The target is BioD, the ATP-dependent dethiobiotin synthetase from Bacillota.

Target sequence: MHGFFITGTDTGVGKTAITAGLAANLRQRGLNVGVMKPLQTGSQKAEQGWISIDALYSMQVAGITDPMELVSPYCLEPPMAPRLAAEISGINIELEKISRAYRELCNRHEFMLVEGAGGIMVPITGRFLMADLAKLLDLPVLIVARPGLGTVNHTLLTVEYAKSSGLRVAGIIINDFKQSEAGTVEKTNPDLIEELAQVPIVGIIPHDNDLDVDTYNPGQVTKLVGEGINWKKFISLLTN

Starting minibinder sequence: NFTKAEIRKELKEMQEINAKLDDDDPADKVIRAKMIPFTKRLAKALLDMDDFDEELGEELLAFLVKAEAQM

All structures and binding outcomes described here are computed by a model, and none has been measured.

The first candidate, Phe52→Leu, is predicted to impair binding severely. In the starting design, which serves as the initial baseline, this binder loop residue rests against the target's Lys232 and Ile235. Leucine is also hydrophobic but lacks the broad ring. The candidate yields no reliable complex, so the contacts cannot show why the difference matters.

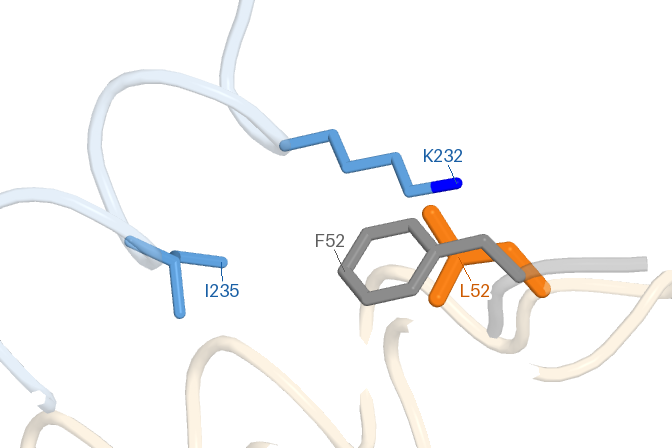
Phe52→Leu overlaid on the baseline pose near Lys232 and Ile235, with the old side chain gray, the new one orange and target residues blue. Here and below, any dashes link polar atoms that lie close in one sampled model; some don't hold up in repeat predictions, and the text doesn't count them.

Glu54→Lys also ranks far lower. The glutamate, in the binder's third helix, lies against the target's Trp231, and with lysine the binder has no dependable placement. Reversing the charge may be unfavorable at a site that includes the positive target residues Arg29 and Lys232.

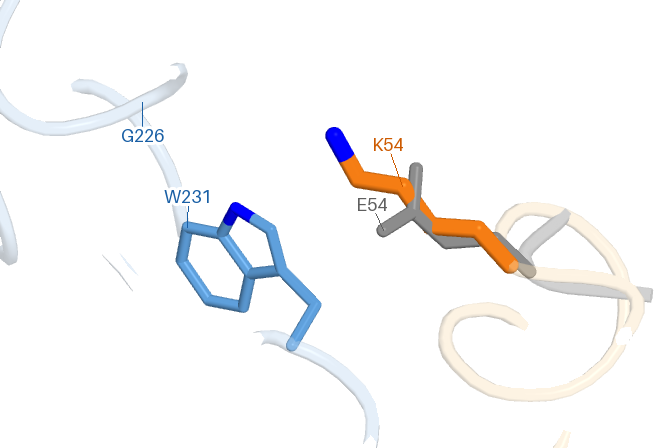
Glu54→Lys beside target Gly226 and Trp231.

With Ala69→Glu, predicted affinity falls sharply. The alanine sits near the end of the third helix, touching the target's Glu110. No convincing pose emerges, but a larger, negative side chain beside another glutamate could plausibly cause both crowding and repulsion.

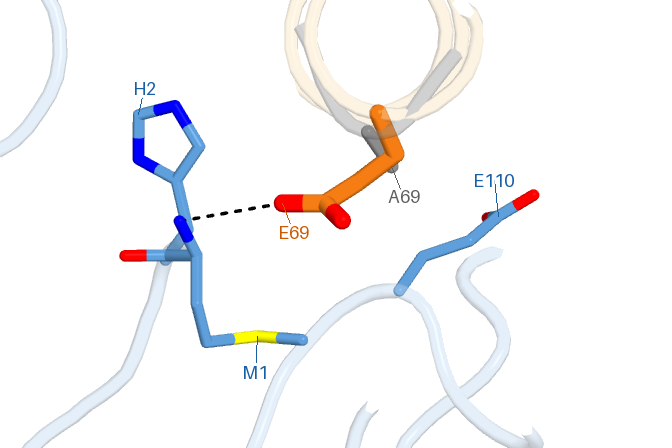
Ala69→Glu with target Met1, His2 and Glu110.

Glu54→Trp/Lys66→Tyr is predicted to be strongly deleterious. Two charged residues of the third helix, which meet target Trp231 and Glu110 respectively, give way to bulky aromatics. The binding mode becomes uncertain, and the loss cannot be assigned to either mutation alone.

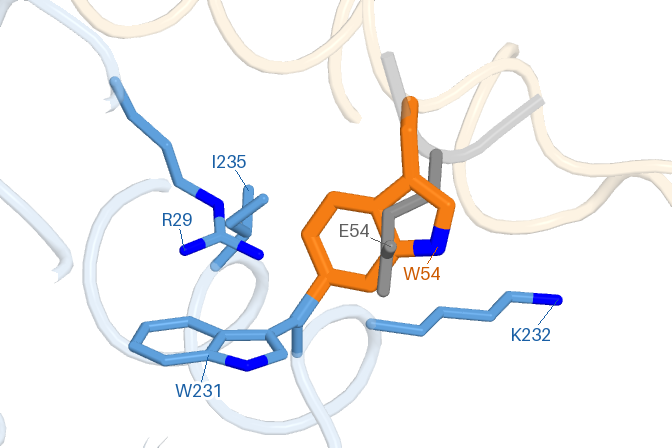
Glu54→Trp among target Arg29, Trp231, Lys232 and Ile235.

Glu58→Asp is predicted to improve binding and becomes the baseline. Though one methylene shorter, aspartate keeps both the packing and the salt bridge that this third-helix position makes with the target's Arg29. The binder's Glu54 now forms a salt bridge to the same arginine. Shortening one acid may allow the two to share it, which would account for the gain.

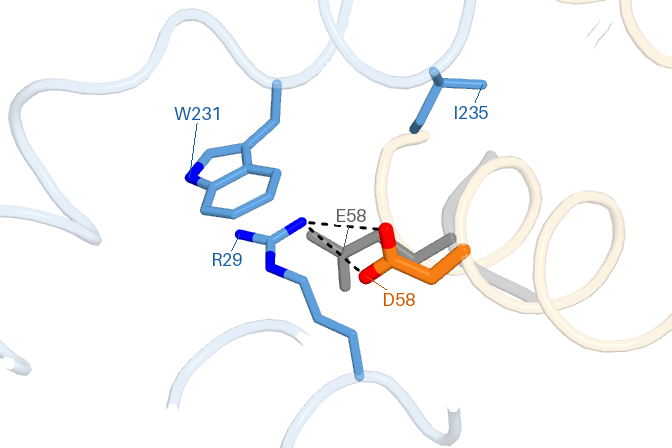
Glu58→Asp with target Arg29, Trp231 and Ile235.

Ala27→Asp/Leu47→Ile, both in the second helix, is predicted to be roughly neutral and is not kept. Position 27 has no lasting contact with the target in either form. Isoleucine preserves the leucine's backbone hydrogen bond to target Lys232 and its packing against Lys232 and Ser236. It also reaches target Ile235, but the binder's Phe52 loses that residue, so one hydrophobic contact appears simply to replace another.

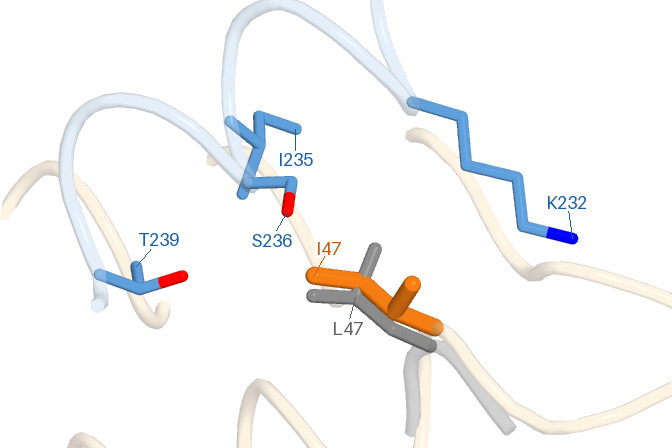
Leu47→Ile facing target Lys232, Ile235, Ser236 and Thr239.

Lys40→Arg/Leu47→Tyr ranks far below the baseline. Lys40, in the second helix, only grazes the target's Thr239 and Asn240, and arginine conserves its charge. Leu47 lies directly against the target helix, where a long ring with a polar tip may fit poorly. That makes tyrosine the likelier cause, although there is no trustworthy pose and the mutations are not tested separately.

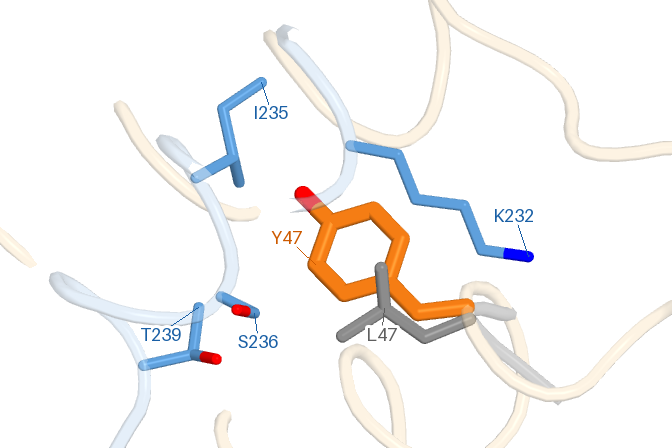
Leu47→Tyr with target Lys232, Ile235, Ser236 and Thr239.

Predicted affinity is essentially unchanged by Ala43→Leu/Phe52→Trp, and the baseline stays. In the second helix, leucine retains the alanine's contact with target Thr239 and adds Ile235, while tryptophan covers Lys232 and Ile235 as phenylalanine did. However, binder Glu54 loses its packing on Trp231, and binder Leu64 parts from Thr239. The added bulk seems to redistribute contacts without a net benefit.

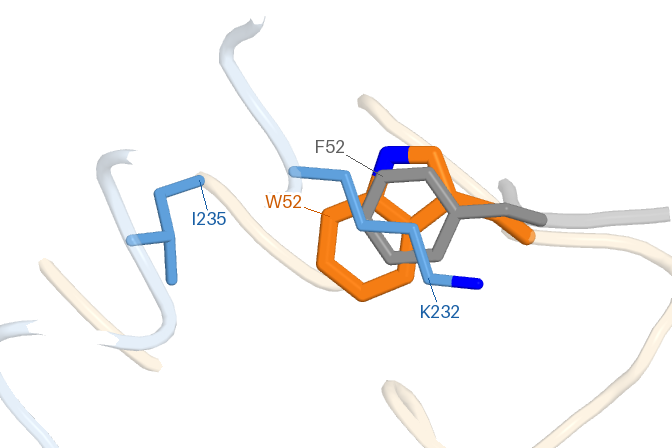
Phe52→Trp against target Lys232 and Ile235.

Leu47→Gln/Ala69→Ser is predicted to impair binding greatly. Both mutations make a nonpolar contact residue polar, one facing target Lys232 and Ser236 and the other facing Glu110, and the complex is no longer modelled with confidence. Polar groups are costly to bury without hydrogen-bond partners, which could apply at either position.

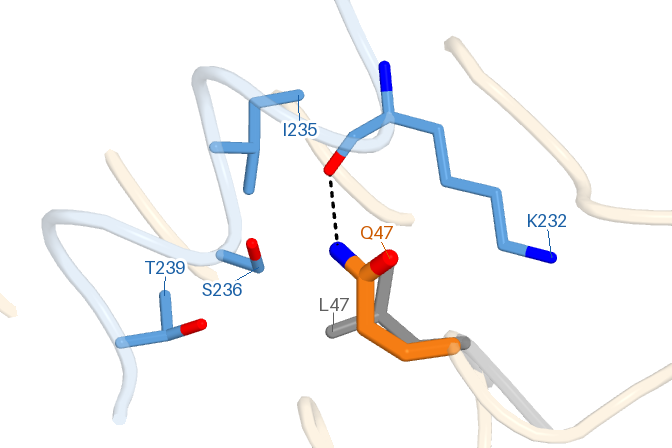
Leu47→Gln near target Lys232, Ile235, Ser236 and Thr239.

A steep fall in predicted affinity follows Glu54→Arg/Val65→Ala. Arginine puts a positive charge where the baseline has a salt bridge to target Arg29. Further along the third helix, alanine trims away much of the valine that nestles against target His2, Glu110 and Phe111. Either change might explain why the binder finds no settled position.

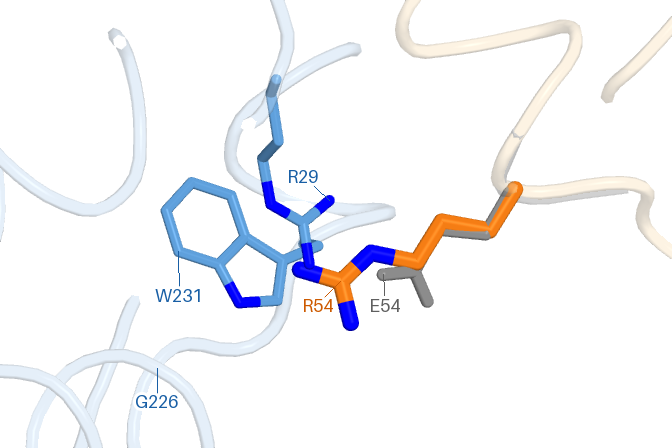
Glu54→Arg overlaid on the baseline pose with target Arg29, Gly226 and Trp231.

Phe52→Gln/Gly57→Phe likewise ranks much lower. The loop loses the ring that lies on target Lys232 and Ile235, and the third helix gains one where glycine only brushed Ile235. There may be too little room for phenylalanine at position 57, but without a credible pose this remains conjecture.

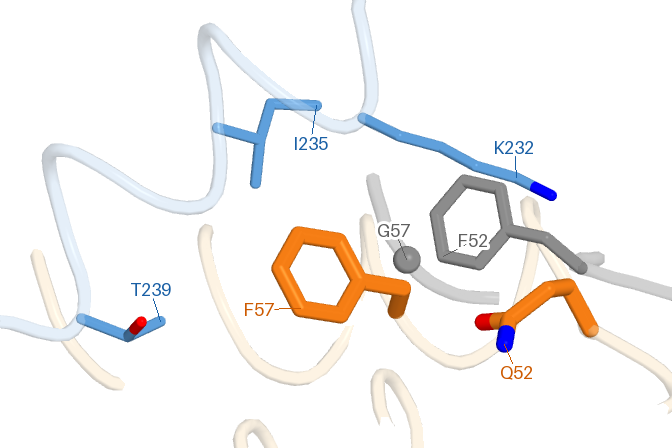
Phe52→Gln/Gly57→Phe with target Lys232, Ile235 and Thr239.

Glu54→Met/Lys66→Glu is predicted to be deleterious, though less severely. Methionine still packs against target Trp231 but cannot pair with Arg29. Lys66 forms a salt bridge to target Glu110 in the baseline, whereas glutamate, now of like charge, scarcely reaches it. The loss of both ion pairs is a reasonable explanation, with the share of each unknown.

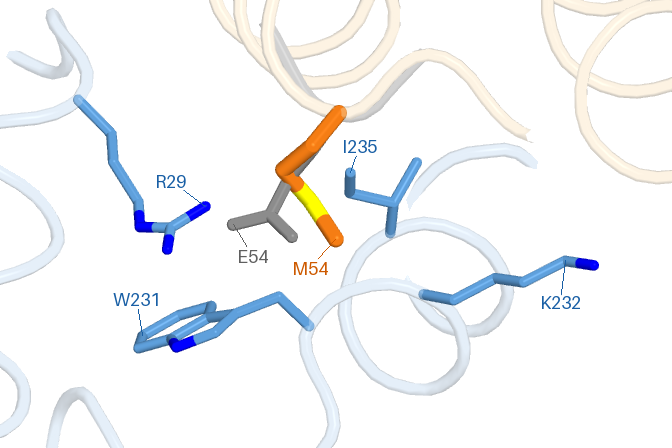
Glu54→Met with target Arg29, Trp231, Lys232 and Ile235.

For Ala62→Trp/Lys66→Tyr, the predicted impairment is large. Ala62, in the third helix, lightly skims target Arg29, Gly30 and Leu31, and tryptophan settles onto the latter two. Yet binder Leu61 loses Leu31, binder Glu54 loses Trp231, and Tyr66 keeps only a marginal contact with Glu110 in place of the salt bridge. The new packing apparently fails to repay what is lost.

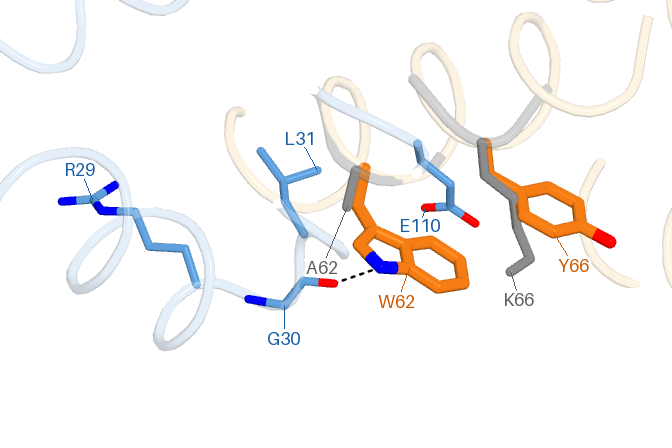
Ala62→Trp/Lys66→Tyr with target Arg29, Gly30, Leu31 and Glu110.

Leu61→Met/Ala62→Glu ranks about level with the baseline and is set aside. In the third helix, Leu61 contacts target Leu31 and Leu238, and the flexible methionine extends this to Leu26, Arg29, Phe234 and Ile235. Glu62 rests on target Gly30, while binder Lys44 and Leu64 pick up Thr239 and Leu238. Against these gains, binder Ala43, Phe52 and Glu54 lose Thr239, Ile235 and Trp231, respectively. A wider reach at one position seems to be offset elsewhere.

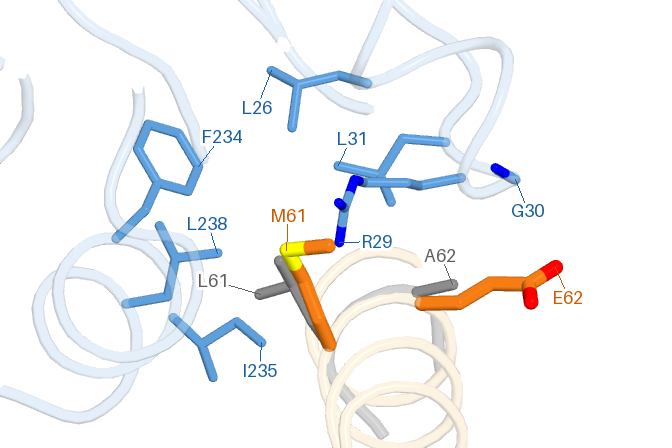
Leu61→Met/Ala62→Glu with target Leu26, Arg29, Gly30, Leu31, Phe234, Ile235 and Leu238.

Phe52→Asp/Asp58→Tyr is predicted to improve binding greatly, and both mutations enter the baseline. Tyrosine gives up the aspartate's salt bridge but packs against target Leu26, Arg29, Trp231, Phe234 and Ile235, a largely hydrophobic patch well suited to an aromatic ring. Asp52 exchanges the phenylalanine's packing for a hydrogen bond to target Trp231. Binder Leu46 and Leu47 also close onto Trp231, and Leu47 gains Ile235 while losing its backbone hydrogen bond to Lys232.

The interface thus reorganizes around the target's tryptophan. Tyr58 may take over the coverage of Ile235 and free position 52 for a polar role, which would explain why the phenylalanine can be spared here. Neither mutation is tested alone, so the credit belongs to the pair.

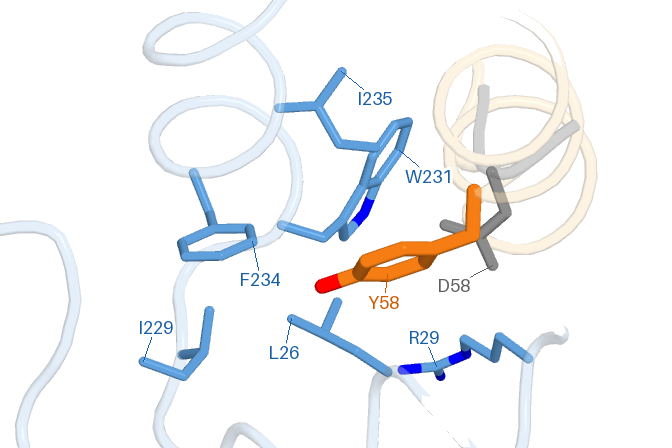
Asp58→Tyr amid target Leu26, Arg29, Ile229, Trp231, Phe234 and Ile235.

Against this baseline, Asp50→Ser/Glu54→Gln is predicted to be highly deleterious, and no reliable pose remains. The loop residue Asp50 has only slight contact with target Lys232, whereas Glu54 pairs with Arg29 and lies against Trp231. Both mutations remove a negative charge near a positive target residue, which may weaken electrostatic attraction.

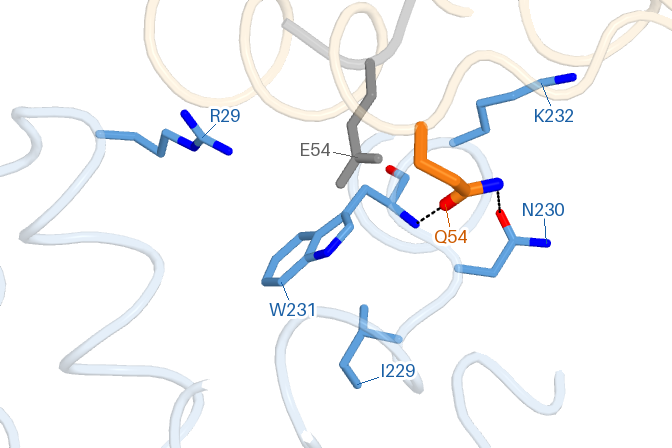
Glu54→Gln with target Arg29, Ile229, Asn230, Trp231 and Lys232.

Leu46→Gln/Glu54→Gln ranks far lower as well. Both glutamines still touch target Trp231, but the salt bridge to Arg29 disappears, as does the hydrogen bond from binder Asp52 to Trp231. Glutamine nearly matches glutamate in shape, which points to charge at position 54, although a more polar contact at position 46 in the second helix may also contribute.

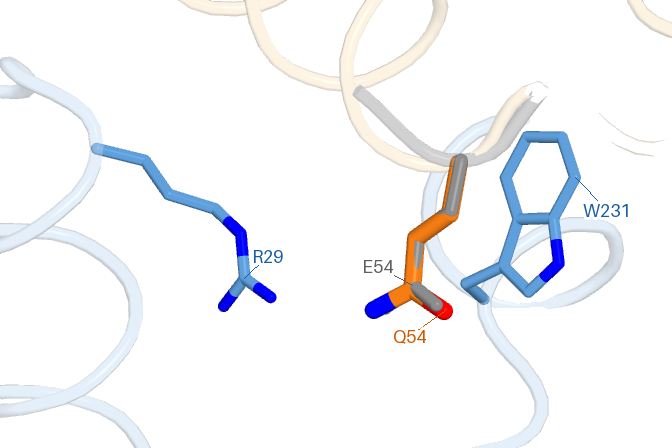
Glu54→Gln beside target Arg29 and Trp231.

Leu47→Asn causes a large drop in predicted affinity on its own. The leucine now packs against target Trp231, Lys232, Ile235 and Ser236, and with asparagine the binder cannot be placed reliably. Since the two side chains are of similar size, the loss of hydrophobic character is the probable cause.

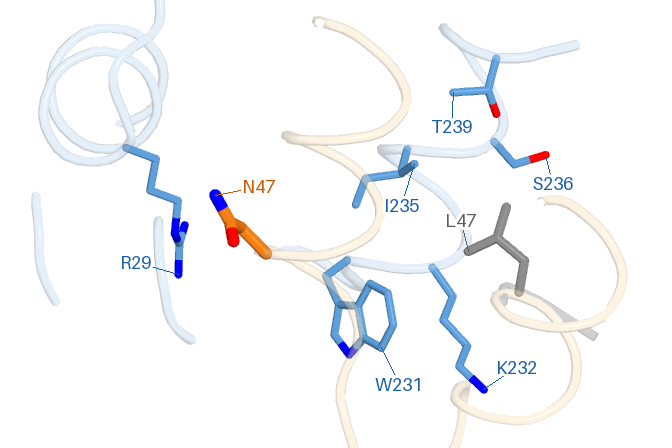
Leu47→Asn overlaid on the baseline pose with target Arg29, Trp231, Lys232, Ile235, Ser236 and Thr239.

The best design overall carries Phe52→Asp/Glu58→Tyr relative to the start, with position 58 passing through aspartate on the way. It ranks far higher than the starting design, and its interface is predicted with confidence.

Final minibinder sequence: NFTKAEIRKELKEMQEINAKLDDDDPADKVIRAKMIPFTKRLAKALLDMDDDDEELGYELLAFLVKAEAQM

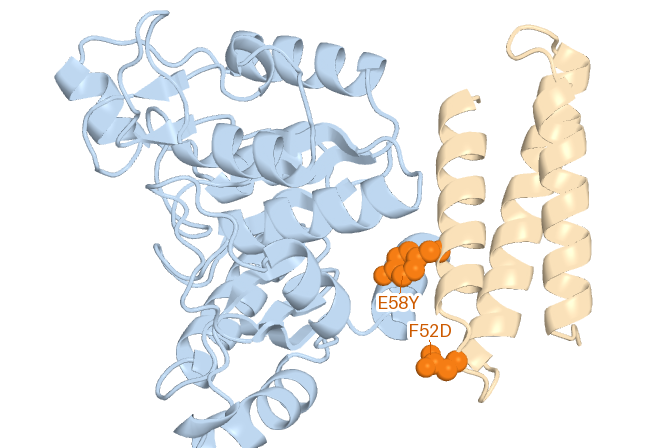
The final complex, with the target pale blue, the binder pale orange and the side chains that differ from the start as orange spheres.

The predictions favor a binder that covers the target's hydrophobic surface around Trp231, Phe234 and Ile235. Tyrosine at binder position 58 spans this patch, in partnership with an aspartate at 52 that hydrogen-bonds to Trp231. Leu46 and Leu47 add nonpolar packing, and the backbone of binder Met49 and Asp51 hydrogen-bonds to target Lys232. Position 47 appears to need a branched aliphatic side chain, either leucine or, on an earlier baseline, isoleucine. Position 54 favors glutamate, paired with target Arg29, as every candidate that replaces it ranks lower.

Further along the third helix, the predictions support keeping Leu61 against target Leu31 and Leu238, Val65 against His2, Leu31, Glu110 and Phe111, and a small Ala69 beside Glu110. They also support retaining Lys66, though its replacements are tested only in pairs. They disfavor polar residues at 47, loss of the negative charge at 54, an acid facing target Glu110, and added bulk that gains contacts only by displacing existing ones.